# Fitting a minibinder to a cupin surface

How can a small protein grip a surface where aromatic rings and a methionine lie among acidic and basic side chains? Covering nonpolar groups is favorable, but burying a charge without a partner is costly. This is the problem posed by our target, a cupin domain-containing protein from Brevundimonas. All structures here are computed, and every verdict on binding is a prediction from a modeled interface, not a measurement.

Target sequence: MGGAIETFAALDHLVLLDAEGGAAPLLRSADAWRSVNRSPGGRVIGFSRPQTAEDLHPDKWEMHPAGDEFLHLIEGELEVVLDLPDGGPDAQTRLTLTQGGAVVVPCGVWHRLLLRRPSALMFVTPAGGTRMRPVDAGA

Starting 84-residue minibinder: MSALEKVLRELKEKGITNPFDVFMVMQRHGVGEEISSPSLHAPKKEMFDYLKMIAREAAEKKGEEGAYVELLRHLRELRAKASR

This is the structural model for those sequences.
């Protein structure tokens, strides 16, 4: 048995899940994100409360090559836009995520989150490897 | 002109203010050894703090303290203007 088990404020932390089954709460900071990005085989649990469309960076695609991403919408509403490889530019899949809903975004799939209402979500994201590109950079 | 100076020039010329766009500029100019961004779930202010950390490390490795100071000043200004 290690040190004392204590509760912590979920919104102020990232929880780094390492490849060996450990879970470490990290107070949010630049150093916490560096630890996340340098944890091969790990995942990060976090919480966000986007209030405006800009908070979800609607002009950018995101993709995680290291694994699947789990998103759970605690409250609000958002749209998940998926840029699927065989769908072409006009055939992007759009999924509505409402309160209590969840989605798994597969490894390698470019996606965007478009805010419909102020929301609260939990994400479980591969630690490190995140890629970004602008929406207007083509496919 | 150093990589840090090239970054600062591009940010100013293109009016780039979003810290995830700044990261992509830094990556294109080879500033830092990080190939991964923090998630887009990160608030802009946390992302700016990450960028400053990367820039500092790059400057220390290359001995470019003057160029870092100018970029740091610019990033601090952008961070101060960010709403979140």
């Amino acid at each position: 048995m290690g040190g004392a088990i204590e509760t912590f404020a979920a919104l102020d932390h990232l929880v780094l899940l390492d490849a060996e089954g450990g879970a470490a709460p990290l107070l949010r900071s630049a150093d916490a994100w560096r630890s996340v990005n340098r944890s091969p085989g790990g995942r990060v649990i976090g919480f966000s409360r986007p209030q405006t469309a800009e908070d979800l960076h609607p002009d950018k695609w995101e993709m995680h090559p290291a694994g699947d991403e789990f998103l759970h919408l605690i409250e609000g509403e958002l749209e998940v836009v998926l840029d699927l490889p065989d769908g072409g530019p006009d055939a992007q899949t759009r999924l509505t995520l409402t309160q209590g809903g969840a989605v798994v975004v597969p490894c390698g799939v470019w996606h965007r989150l478009l805010l419909r209402r102020p929301s609260a979500l939990m994400f479980v994201t591969p630690a490190g490897g995140t890629r970004m590109r602008p929406v207007d950079a083509g496919a | 002109m150093s990589a840090l100076e090239k970054v600062l020039r591009e940010l100013k010329e293109k009016g780039i203010t979003n810290p995830f766009d700044v990261f992509m500029v830094m990556q294109r100019h080879g500033v830092g050894e990080e190939i991964s961004s923090p998630s887009l779930h990160a608030p802009k202010k946390e992302m700016f703090d990450y960028l400053k950390m990367i820039a500092r490390e790059a400057a220390e490795k290359k001995g470019e303290e003057g160029a870092y100071v100018e970029l740091l000043r610019h990033l601090r200004e952008l961070r101060a203007k960010a709403s979140r």

Each trial makes one or more swaps in the parent sequence, meaning the best binder so far.

## Trial 1: D49->F

Q: Binder D49, in helix 3, grazes target A30. What would you anticipate from D49->F?

A: A predicted decline, so the swap is dropped. F49 rests against target R28 and S29, but the binder shifts, losing a hydrogen bond to target G129. Accommodating the ring may unsettle the binder's central loop.

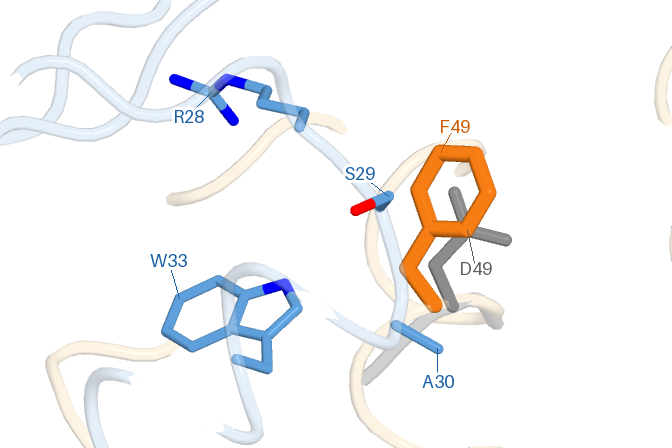
D49->F with the old binder laid onto the new pose: old side chain gray, new orange, and target R28, S29, A30 and W33 blue. In every panel, a dashed line is a polar contact in that particular model; a bond that most other predictions lack is treated as absent in the text.

## Trial 2: S37->M, E46->F, R84->E

Q: Binder loop residue S37 touches target M132. E46, in helix 3, salt-bridges target R28 and hydrogen-bonds target W33, while terminal R84 pairs with target D55. Say we make all three swaps: gain, loss or no real change?

A: A large predicted loss, and the parent sequence stays. No reliable pose emerges. Removing both salt bridges is a plausible cause, though no swap is isolated.

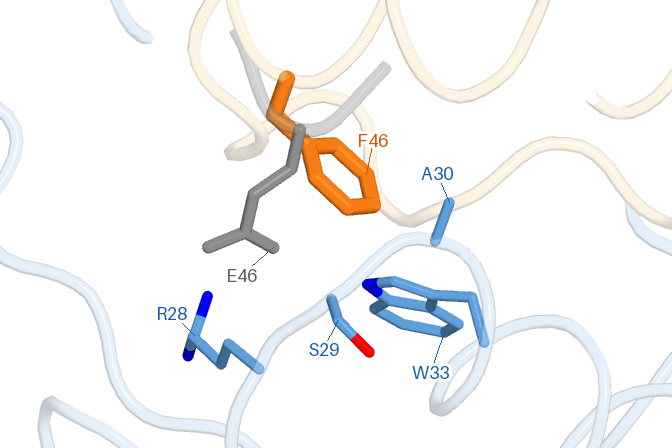
E46->F near target R28 and W33.

## Trial 3: S37->V

Q: Binder S37 lies against target M132. What does S37->V do?

A: It enhances predicted binding and is carried forward. V37 contacts target T130 instead, perhaps because its branched hydrocarbon suits threonine's methyl group.

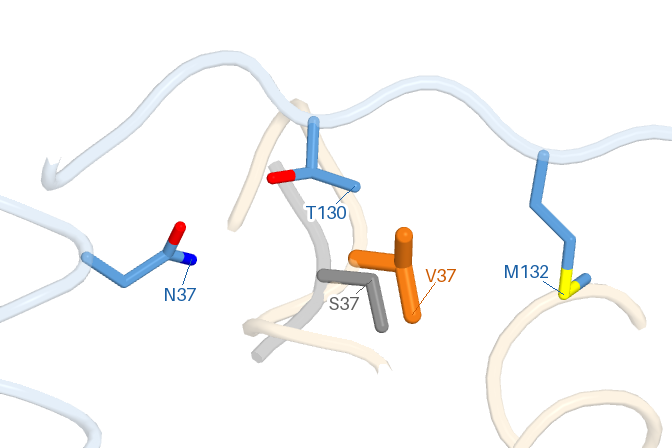
S37->V near target N37, T130 and M132.

## Trial 4: E34->D, Y50->F, R76->E

Q: Binder loop residue E34 pairs with target R38, Y50 in helix 3 leans on target W33 and R34, and R76 in helix 4 has no lasting contact. How would these swaps shift binding?

A: It is predicted not to shift, so none is kept. The shorter D34 loses the salt bridge, while F50 retains both neighbors, suggesting that the ring suffices here.

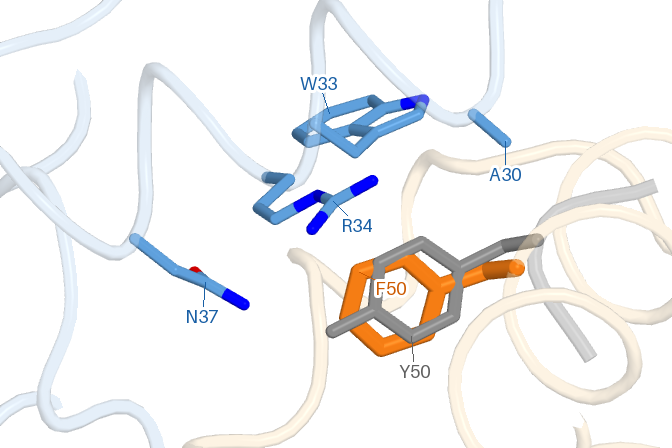
Y50->F near target W33 and R34.

## Trial 5: L40->W, H41->R, E46->Q

Q: In the binder's loop, L40 nestles against target H57, E62 and M132, and H41 touches target F123 and hydrogen-bonds target E69. E46 engages target R28 and W33. Would these swaps make the binder better?

A: Probably not; the prediction is far worse, and they are discarded. No dependable pose is found. The larger loop residues may not fit, and glutamine lacks the charge for a salt bridge.

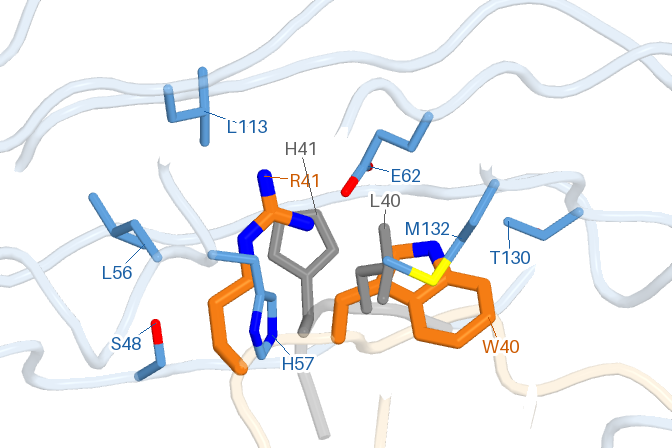
L40->W and H41->R near target H57, E62 and M132.

## Trial 6: S36->D, V37->H, R76->E

Q: Binder loop residue S36 hydrogen-bonds target N37 and G129, V37 touches target T130, and R76 has no steady partner. Is this variant stronger or weaker than the parent sequence?

A: Stronger, by prediction, and all three swaps are kept. D36 salt-bridges target R38. H37 reaches target T130 and M132, and its backbone bonds to target N37. The loop swaps probably matter more than E76, which makes no lasting contact.

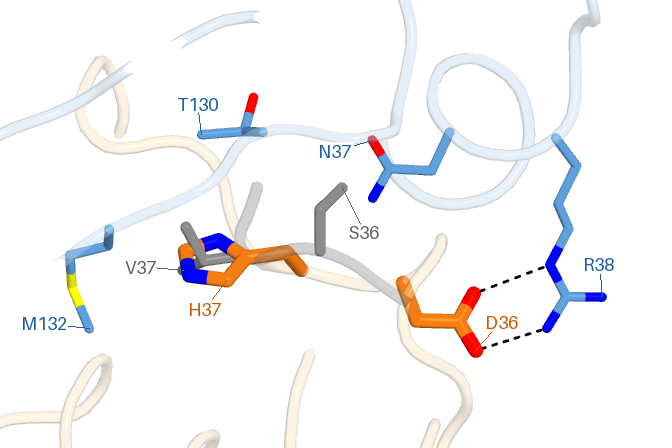
S36->D and V37->H near target N37, R38, T130 and M132, with the old binder laid onto the new pose.

## Trial 7: K44->N

Q: Binder K44, in helix 3, salt-bridges target E54. What outcome would you anticipate from K44->N?

A: Essentially no predicted change, so K44 stays. N44 only brushes target H57. The lost bridge may be worth little, as is common where water competes for the charges.

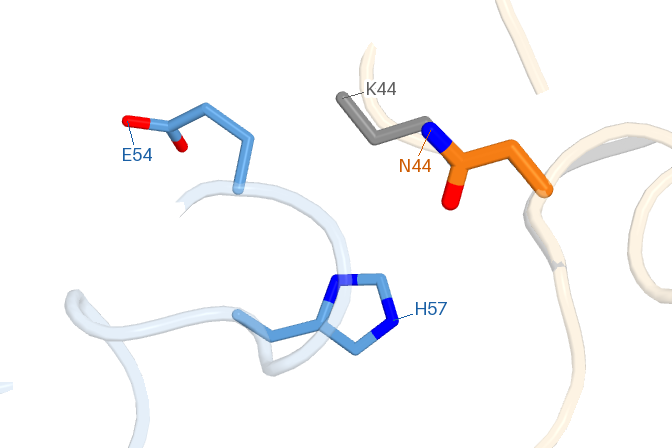
K44->N near target E54 and H57.

## Trial 8: F20->E, Y50->F

Q: Binder F20, in helix 2, covers target H57 and M132. Y50 contacts target A30, W33 and R34 and hydrogen-bonds target N37. Say we swap both: gain, loss or no real change?

A: A large predicted loss; neither is kept. E20 lies against target H57, K60 and M132, and F50 loses the hydrogen bond. Since Y50->F seems tolerated in trial 4, burying a charge at position 20 is the likelier cause, although the parent sequence differs.

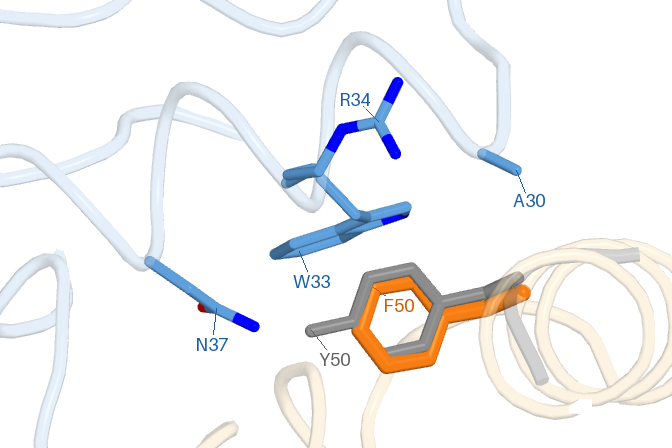
Y50->F near target A30, W33, R34 and N37.

## Trial 9: H37->P, K44->N, K61->E

Q: Binder H37 meets target N37, T130 and M132, K44 pairs with target E54, and K61 in helix 3 has no steady contact. What do these swaps do?

A: They leave predicted binding about unchanged, and the parent sequence stands. P37 preserves histidine's contacts, suggesting that the imidazole is dispensable. The bridges to target E54 and R38 disappear, perhaps offset by new contacts with target H57 and K60.

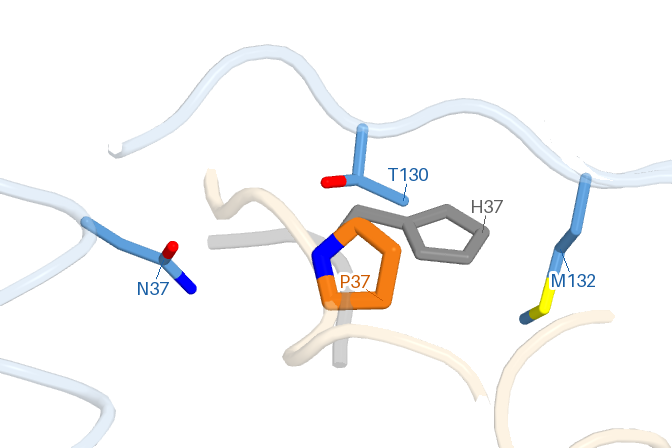
H37->P near target N37, T130 and M132.

## Trial 10: I35->V, L40->N, A42->V

Q: Along the binder's loop, I35 touches target R38, L40 fits among target H57, K60, E62 and M132, and A42 meets target W33 and H57. How would binding shift with these swaps?

A: It is predicted to weaken greatly, so they are dropped. N40 gains hydrogen bonds to target E62, but V35 loses contact and V42 loses the backbone bond to target H57. The new polar bonds may not repay the loss of leucine's nonpolar bulk, though any of the swaps could contribute.

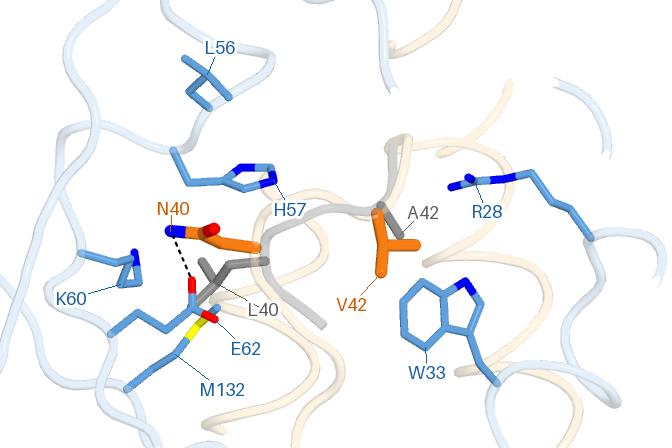
L40->N and A42->V near target W33, H57, E62 and M132.

## Trial 11: N18->M, F20->H, S39->D

Q: Binder loop residue N18 skims target K60, F20 covers target H57 and M132, and loop residue S39 adjoins target W33. Would these swaps improve the binder?

A: Probably not; it is predicted to be far worse, and the parent sequence stays. Without a trustworthy pose, contacts cannot explain why. Histidine may be too polar, or D39 may repel target E69.

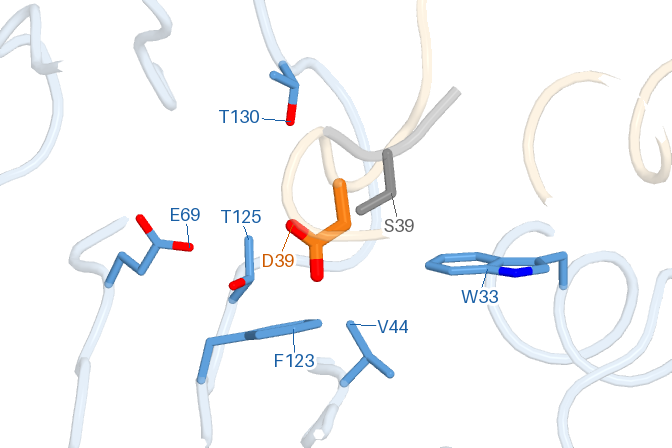
S39->D near target W33, E69 and F123.

## Trial 12: H37->P, P43->T

Q: Binder H37 contacts target N37, T130 and M132, while loop residue P43 grazes target R28. Is this variant stronger or weaker than the parent sequence?

A: Far stronger, by prediction, and both swaps are kept. P37 retains target N37 and T130, and T43 only brushes target R28 and H57. Binder F20 and M24 gain contact with target K60, though D36 loses its salt bridge. Moving the rigid proline may let the loop settle better. H37->P brings no gain with its trial 9 companions, so T43 or the pairing may matter.

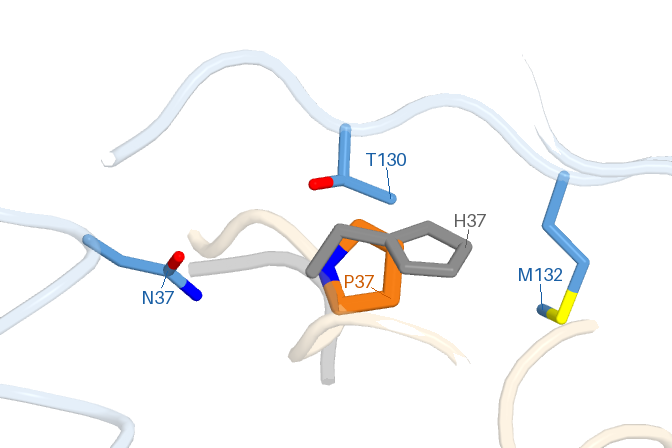
H37->P beside target N37, T130 and M132.

## Trial 13: A42->R

Q: Binder A42 sits against target W33, its backbone bonded to target H57. What would you anticipate from A42->R?

A: A steep predicted decline, so alanine stays. R42 keeps both contacts, but binder F20, I35 and D36 each lose an interaction. A long, charged side chain may disturb how the binder seats.

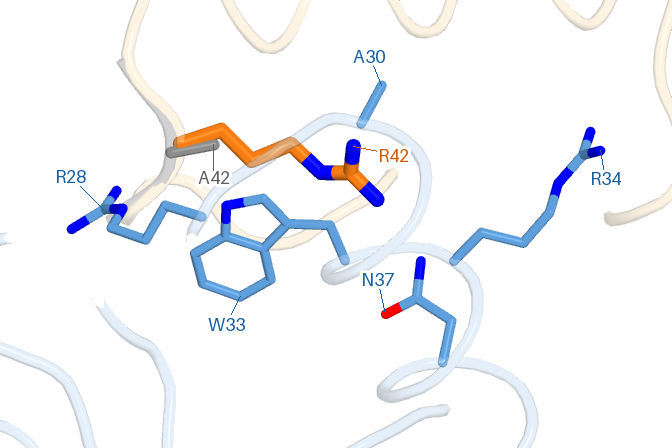
A42->R near target R28, W33 and R34.

## Trial 14: T43->L, E46->L

Q: Binder T43 lightly touches target R28 and H57, and E46 bonds to target R28 and W33. Say both become leucine: gain, loss or no real change?

A: A large predicted loss; neither is kept. No convincing pose forms. Every variant replacing E46 fares this way, suggesting that its carboxylate matters, although it is never swapped alone.

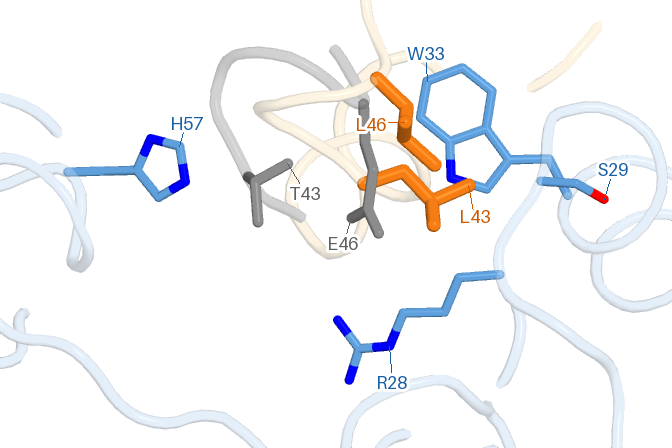
E46->L and T43->L near target R28, W33 and H57.

## Trial 15: L40->V

Q: Binder L40 lies among target H57, K60, E62 and M132. What does L40->V do?

A: It impairs predicted binding, so leucine stays. V40 keeps the backbone bonds to target H57 and E62 but no longer reaches target K60. Valine probably underfills the space.

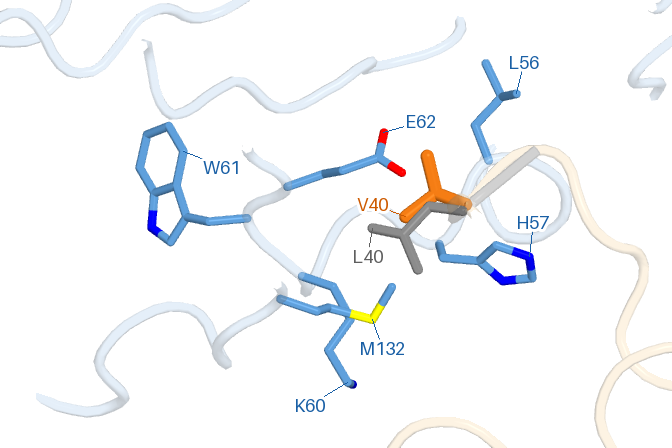
L40->V near target H57, K60, E62 and M132.

## Trial 16: M24->F, T43->P, E70->R

Q: Binder M24, in helix 2, contacts target K60, M132 and P134. T43 skims target R28 and H57, and E70 in helix 4 has no steady partner. How would these swaps shift binding?

A: It is predicted to weaken sharply, and they are dropped. F24 adds contact with target R133 and R70 stays unengaged, while binder H41 loses its hold on target R28 and W33. Restoring P43 may strain the loop, but its effect is not isolated.

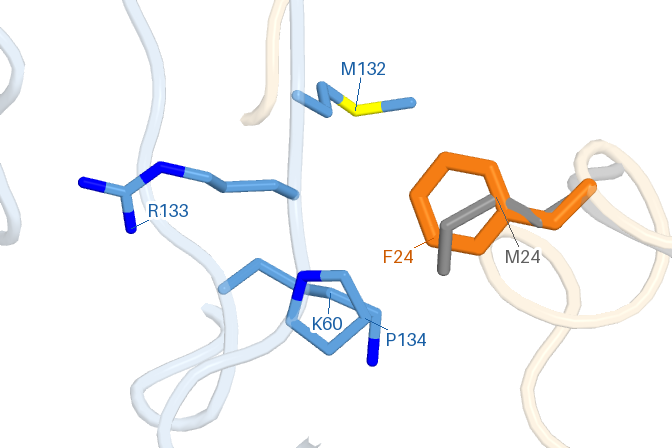
M24->F near target K60, M132, R133 and P134.

## What this target wants

The best design comes from trial 12 and is predicted to bind far better than the start. It carries S36->D, S37->P, P43->T and R76->E.

Final sequence: MSALEKVLRELKEKGITNPFDVFMVMQRHGVGEEIDPPSLHATKKEMFDYLKMIAREAAEKKGEEGAYVELLRHLEELRAKASR

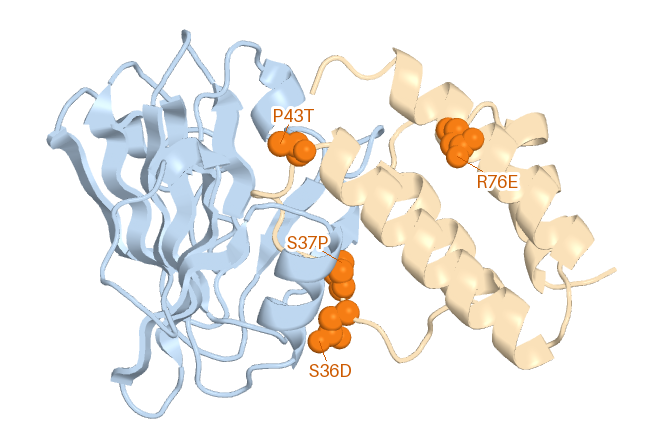
The final complex, with the target pale blue, the binder pale orange and side chains that differ from the start as orange spheres.

The predictions favor a closely fitted binder loop, with leucine at 40 against target H57, K60, E62 and M132, and small alanine at 42 against target W33. The best design also keeps H41 bonded to target E69 and combines proline at 37, beside target T130, with threonine at 43.

On the binder's helices, the favored pattern is nonpolar F20 and M24 over target M132, acidic E46 facing target R28 and W33, and an aromatic ring at 50 along target W33 and R34. These preferences are inferred from contacts and combined swaps. The salt bridge from binder K44 appears optional.

The predictions argue directly against phenylalanine at binder position 49, arginine at 42 and valine at 40. With less certainty, they also discourage polar residues at 20 or 40, extra bulk at 40 and 41, and removing the charge at 46.